Biochemist: The target is a DUF3718 domain-containing protein from Colwelliaceae: MNTFKLFTTTAMTCSVLSIVSFSSYAMDKHIETALIDVCKSTLTNNVTKYQKTADSYNLRNKIVAMKVMCNGEDIITFAQKYGANKTAARLEGSISGKVNIIDVAAIEKINVNFQL

The starting nanobody, numbered sequentially along the chain, is: EVQLVESGGGVVQPGGSLRLSCAASGFTVSDAALYWYRQAAGIERELIAYILGLDDAIYVDSVKGRFTISRDNSENTMYLQMNSLRAEDTGLYYCARIGLIFDEDTGKLVPYTHWGQGTLVTVSS

Computed backbone of the complex, before any changes:
Amino acid sequence: MNTFKLFTTTAMTCSVLSIVSFSSYAMDKHIETALIDVCKSTLTNNVTKYQKTADSYNLRNKIVAMKVMCNGEDIITFAQKYGANKTAARLEGSISGKVNIIDVAAIEKINVNFQL
Amino acid sequence: EVQLVESGGGVVQPGGSLRLSCAASGFTVSDAALYWYRQAAGIERELIAYILGLDDAIYVDSVKGRFTISRDNSENTMYLQMNSLRAEDTGLYYCARIGLIFDEDTGKLVPYTHWGQGTLVTVSS
Repeated sequence: MNTFKLFTTTAMTCSVLSIVSFSSYAMDKHIETALIDVCKSTLTNNVTKYQKTADSYNLRNKIVAMKVMCNGEDIITFAQKYGANKTAARLEGSISGKVNIIDVAAIEKINVNFQL
Repeated sequence: EVQLVESGGGVVQPGGSLRLSCAASGFTVSDAALYWYRQAAGIERELIAYILGLDDAIYVDSVKGRFTISRDNSENTMYLQMNSLRAEDTGLYYCARIGLIFDEDTGKLVPYTHWGQGTLVTVSS
């Protein structure tokens, strides 16, 4: 049915959209705000301020270093780009040990976008 | 052990003001990111404002310029000063502490929330 196809296409686009990932795609607001806070805290170049922020969300530095992207860049590169070398070094130190290849492959990065 | 207790709600006319309090125990308010939510009847709780570990306060557009978050470390309490109240501000107001859990099996971050019991704000003429 052409009309049904149009509705089904919209619904199928909506099925694609109903990829109900709609709620999962929207990323939980709490995760988004937490990671924006963490990203911004690295730019302070103050290790104590960064660490208090990460700790307030119960985020280990290794997880932050491996999983968080800020404005399209991994958080270490992001911090280095803006001259925050002390906080970047803290994060680099958290992953300087052996990294299991399976662990790396399984880690989905999360990107947050925000105004500087 | 984490507890949050809201207070300061009440009935107020449009254009009026209220100050809500969120008294915390089991953690120090100056070390945690803290959130204000509200819930109108028949709607899910919505985030309206929060204050981060850098003392940055962020507000949704509908309250920006009218609401102000602050903390008082000596009372271990967060506040929400609400000015220029409107009928659409009516609802239950909750404070929350939000943390994340890394699920090593899925590689995903999972949020968890400590809620208070809420304080009712009614804006009516």

Structural biologist: All structures and binding changes here are computed predictions, unconfirmed by measurement.

Biochemist: What do the binder mutations A33W, L54Y and K108W do?

Structural biologist: Predicted affinity falls sharply. Originally, A33 in CDR1 touches target Y57, L54 in CDR2 meets target K40, T44 and K49, and K108 in CDR3 grazes target K67. The mutant cannot be placed reliably. Its larger rings may crowd the interface, but no single mutation can be blamed.

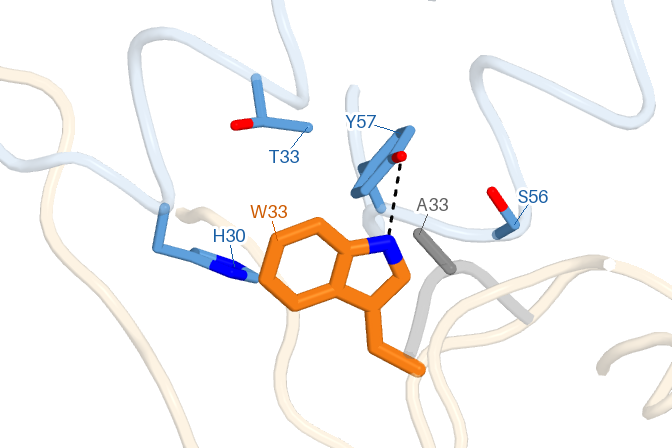
A33W near target H30, T33, S56 and Y57, with the old side chain gray, the new one orange and target residues blue. Throughout, dashed lines are the polar contacts of just the one model drawn; the text follows the consensus of the predictions, so the two can differ.

Biochemist: How about L100H and G107W in CDR3?

Structural biologist: That design ranks far worse than the start. L100 rests against target I31 and L59, with backbone hydrogen bonds to Y57 and N58, while G107's backbone bonds to target K67. No dependable complex emerges. Polar histidine may suit the greasy patch poorly, or tryptophan may not fit.

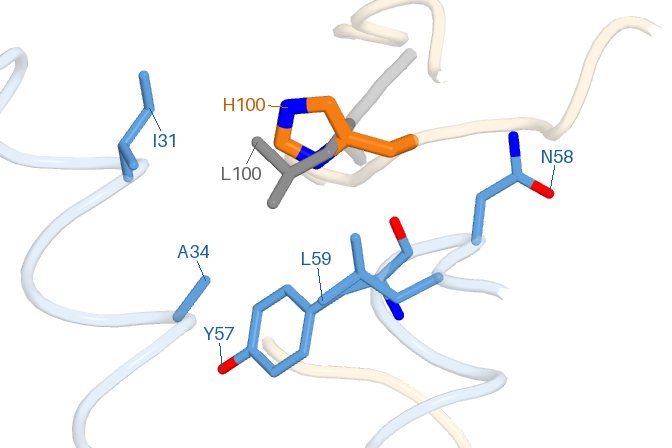
L100H overlaid on the earlier pose, near target I31, Y57 and L59.

Biochemist: And I98V with G107L?

Structural biologist: Together they are predicted to strengthen binding, giving a new running best. V98 in CDR3 retains target H30 and adds Y57, while L107 keeps the backbone bond to target K67. Binder A33 gains a backbone bond to target S56, though some contacts disappear, including Y35's hydrogen bond to target T33. The binder may settle more snugly, but neither mutation earns the credit alone.

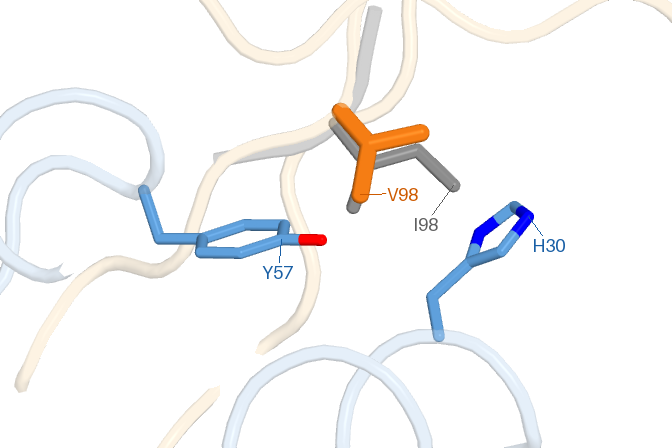
I98V beside target H30 and Y57.

Biochemist: What happens on adding L100Q and P111R?

Structural biologist: Predicted affinity is much lower. In the running best, L100 contacts target I31, A34 and L59, and P111, also in CDR3, contacts target D28 and I31. The new arrangement is uncertain, but burying polar or charged groups against these mostly nonpolar partners is probably costly.

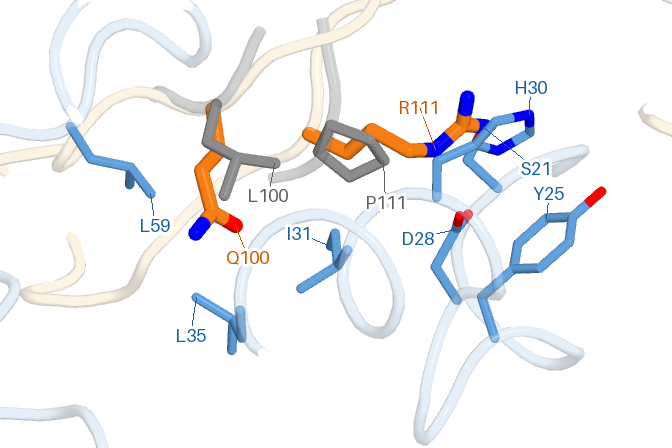
L100Q and P111R near target D28, I31 and L59.

Biochemist: What about F102Y and T113S in CDR3?

Structural biologist: They are predicted to be neutral, so the running best stays. Tyrosine preserves the ring's contacts with target I63 and K67. Serine loses threonine's packing and hydrogen bond with target H30, suggesting that those are dispensable here.

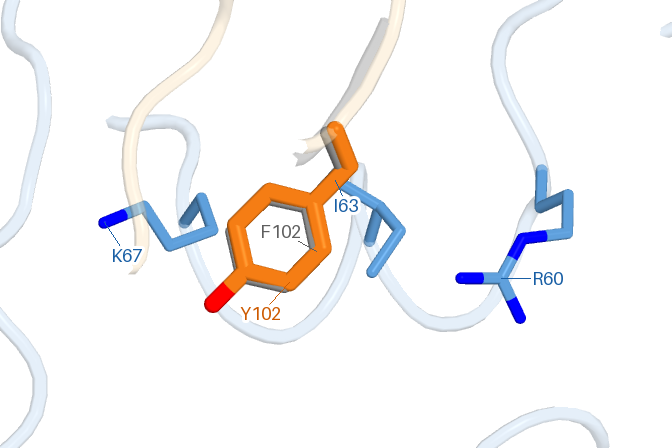
F102Y beside target R60, I63 and K67.

Biochemist: How do L54G and G99Q fare?

Structural biologist: Predicted affinity increases, and both join the running best. L54 lies against target T48, K49 and K52, whereas glycine only brushes K49. In CDR3, G99 hardly reaches target Y57, but glutamine leans on both Y57 and N58. That added contact may help, as may removing leucine from polar surroundings; the effects are not separated.

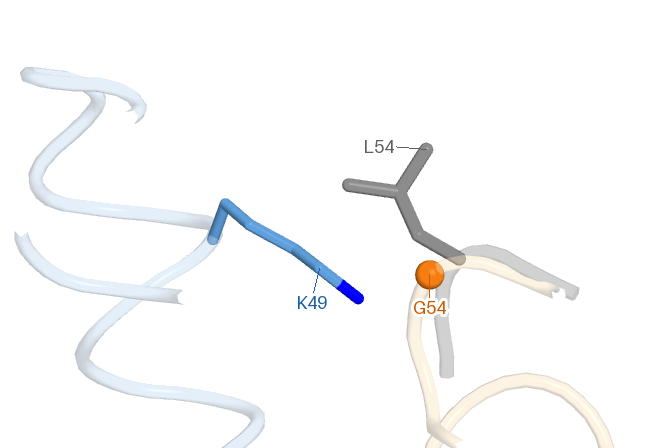
L54G near target K49, with the old binder overlaid on the new pose.

Biochemist: And L52K with L100Q?

Structural biologist: They are predicted to be strongly deleterious. L52 in CDR2 touches target D37, so lysine might seem a natural partner, but the mutant has no trustworthy placement to support a salt bridge. Glutamine again replaces the leucine facing target I31, A34 and L59, making it a recurring suspect.

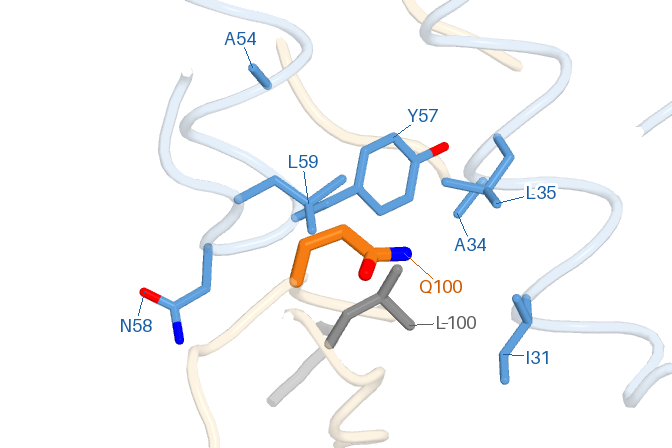
L100Q overlaid on the earlier pose, near target I31, A34 and L59.

Biochemist: What follows from Q99Y, L109T and P111F?

Structural biologist: The design ranks far worse. Y99 keeps target Y57 and N58, and F111 keeps target I31. L109 in CDR3 spans target L35, L59, K67 and I110; threonine hydrogen-bonds to K67 but abandons both leucines. The binder shifts, losing L107's backbone bond. Reduced hydrophobic burial is one plausible cause.

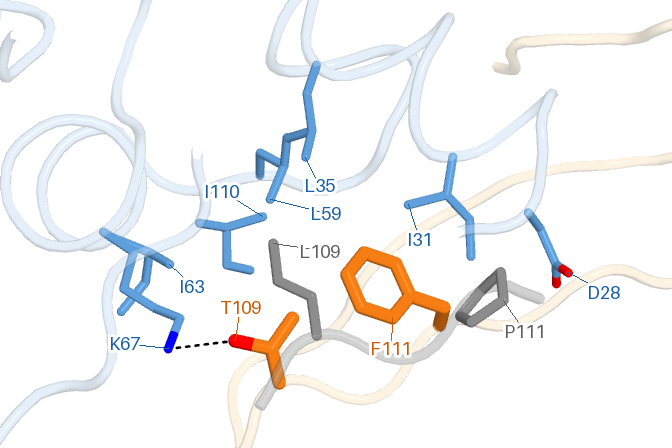
L109T and P111F among target I31, L35, L59, K67 and I110.

Biochemist: How does V98G with T113S compare?

Structural biologist: It is predicted to weaken binding. Both original side chains press against target H30, and T113 also hydrogen-bonds to it. Glycine offers only a backbone bond, and serine scarcely reaches it. Since T113S appears tolerated alongside F102Y, losing valine is the likelier problem.

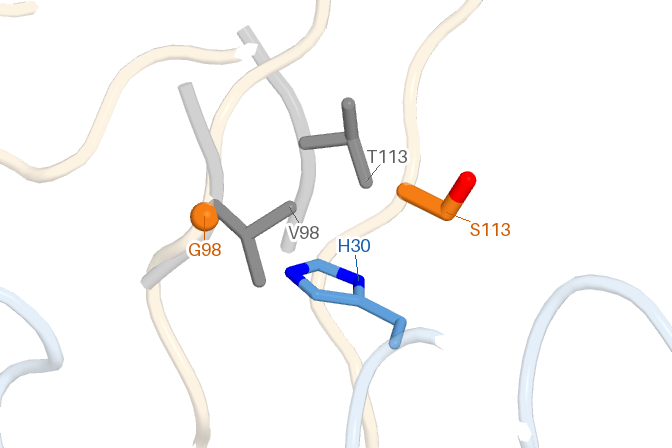
V98G and T113S beside target H30.

Biochemist: What about Y35E in CDR1 and G53E in CDR2?

Structural biologist: Predicted affinity decreases. E35 keeps a hydrogen bond to target T33 but loses the ring's packing. E53 trades a backbone bond to target K49 for contacts with K49 and K52. Those new contacts may not repay the loss of aromatic surface.

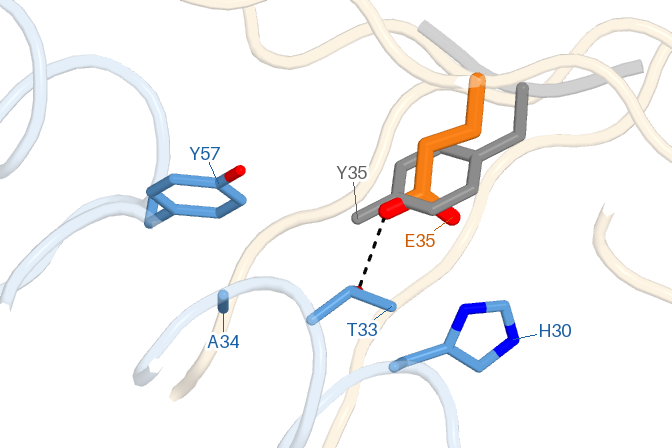
Y35E near target H30, T33, A34 and Y57.

Biochemist: And V98I with E104Q?

Structural biologist: Predicted affinity is essentially unchanged, and neither is kept. Isoleucine holds target H30 and adds Y57, while glutamine in CDR3 gives up E104's salt bridge to target R60. Either the bridge contributes little or the mutations offset each other.

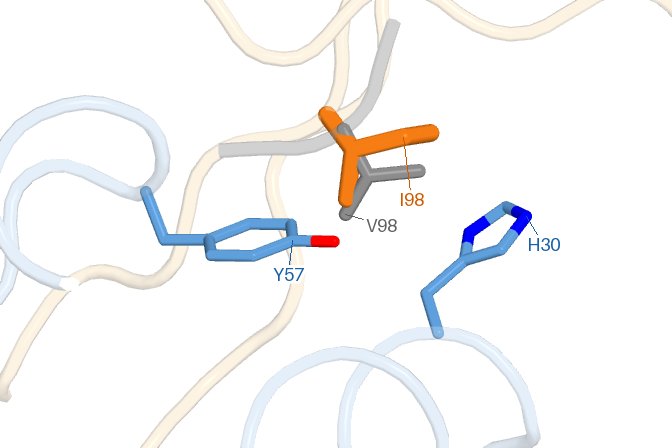
V98I beside target H30 and Y57.

Biochemist: What do D56S and L109Y do?

Structural biologist: They are predicted to weaken binding greatly. D56 in CDR2 loses only a glancing contact with target K40. Y109 keeps target L59 and reaches I63, but leaves L35, K67 and I110. This suggests that a flat ring fits the site less well than branched leucine.

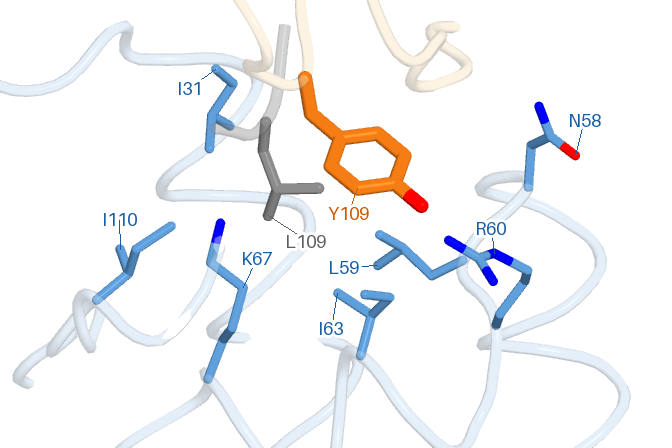
L109Y among target L59, I63, K67 and I110.

Biochemist: How about L100H with F102R?

Structural biologist: The pair ranks far worse. L100 normally covers target I31, A34 and L59, and F102 lies against target I63 and K67. The mutant's contacts cannot be assigned with confidence, but making both hydrophobic residues polar plausibly undermines CDR3's fit.

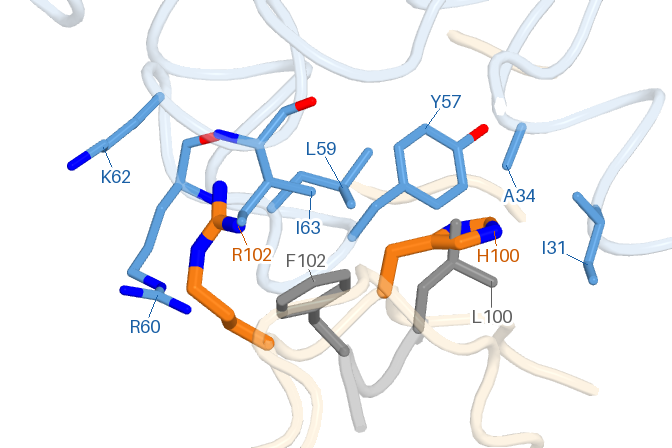
L100H and F102R overlaid on the earlier pose, near target I31, L59, R60 and I63.

Biochemist: And Y50N with P111I?

Structural biologist: Predicted affinity drops steeply. Y50 in CDR2 rests on target T33, whereas asparagine finds no lasting partner. I111 adds target D28 and H30 to proline's contact with I31, but the binder moves, separating Y35 from target T33 and T113 from target H30. Either the missing ring or the loss of proline's rigidity could be responsible.

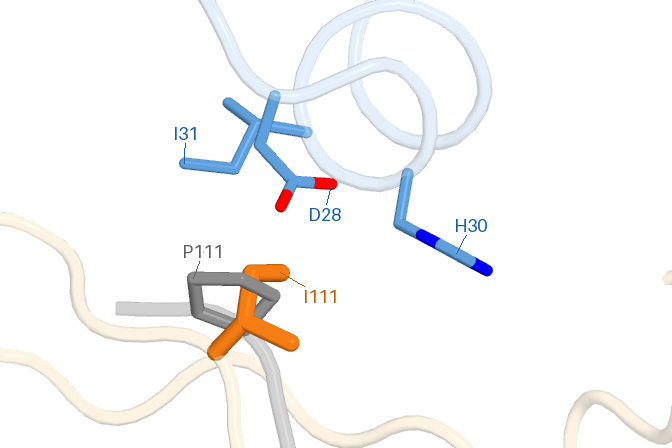
P111I beside target D28, H30 and I31.

Biochemist: What about D56I, A57I and I58N in CDR2?

Structural biologist: They are predicted to be beneficial and are carried forward. D56 merely skims target K40, whereas I56 settles against target K49, perhaps along its hydrocarbon stem. Binder position 57 has no steady contact before or after, and binder N58 newly grazes target D37, so contacts say little about their roles. Elsewhere, L52 gains target S56, and framework W115 gains target H30.

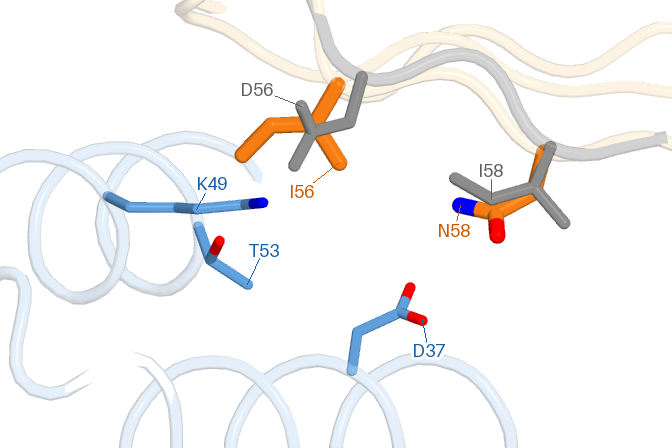
D56I and I58N near target D37, K49 and T53, with the old binder overlaid on the new pose.

Biochemist: Which design is best overall?

Structural biologist: The one combining L54G, D56I, A57I, I58N, I98V, G99Q and G107L, which ranks far better than the start and has a confidently predicted interface: EVQLVESGGGVVQPGGSLRLSCAASGFTVSDAALYWYRQAAGIERELIAYILGGDIINYVDSVKGRFTISRDNSENTMYLQMNSLRAEDTGLYYCARVQLIFDEDTLKLVPYTHWGQGTLVTVSS

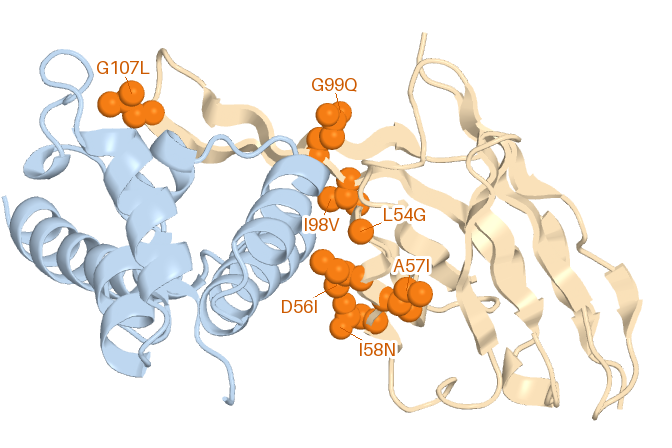
The final complex, with the target pale blue, the binder pale orange and side chains differing from the start as orange spheres.

Biochemist: What does this target want from a binder?

Structural biologist: The predictions favor a hydrophobic CDR3 core: leucine at 100 against target I31, A34 and L59, leucine at 109 against target L35, L59, K67 and I110, and proline at 111 beside target I31. Phenylalanine or tyrosine at 102 suits target I63 and K67, while valine or isoleucine at 98 covers target H30. Backbone bonds from binder positions 33, 100 and 107 appear to align the loops.

Around that core, they favor tyrosines at 35 and 50 over target T33, glutamine at 99 beside target N58, and glycine at 54 with isoleucine at 56 near target K49.

Because the mutations come in groups, individual preferences remain inferences. Still, the predictions argue against polar residues at 100, threonine or tyrosine at 109, glycine at 98, replacing P111, and removing the rings at 35 or 50.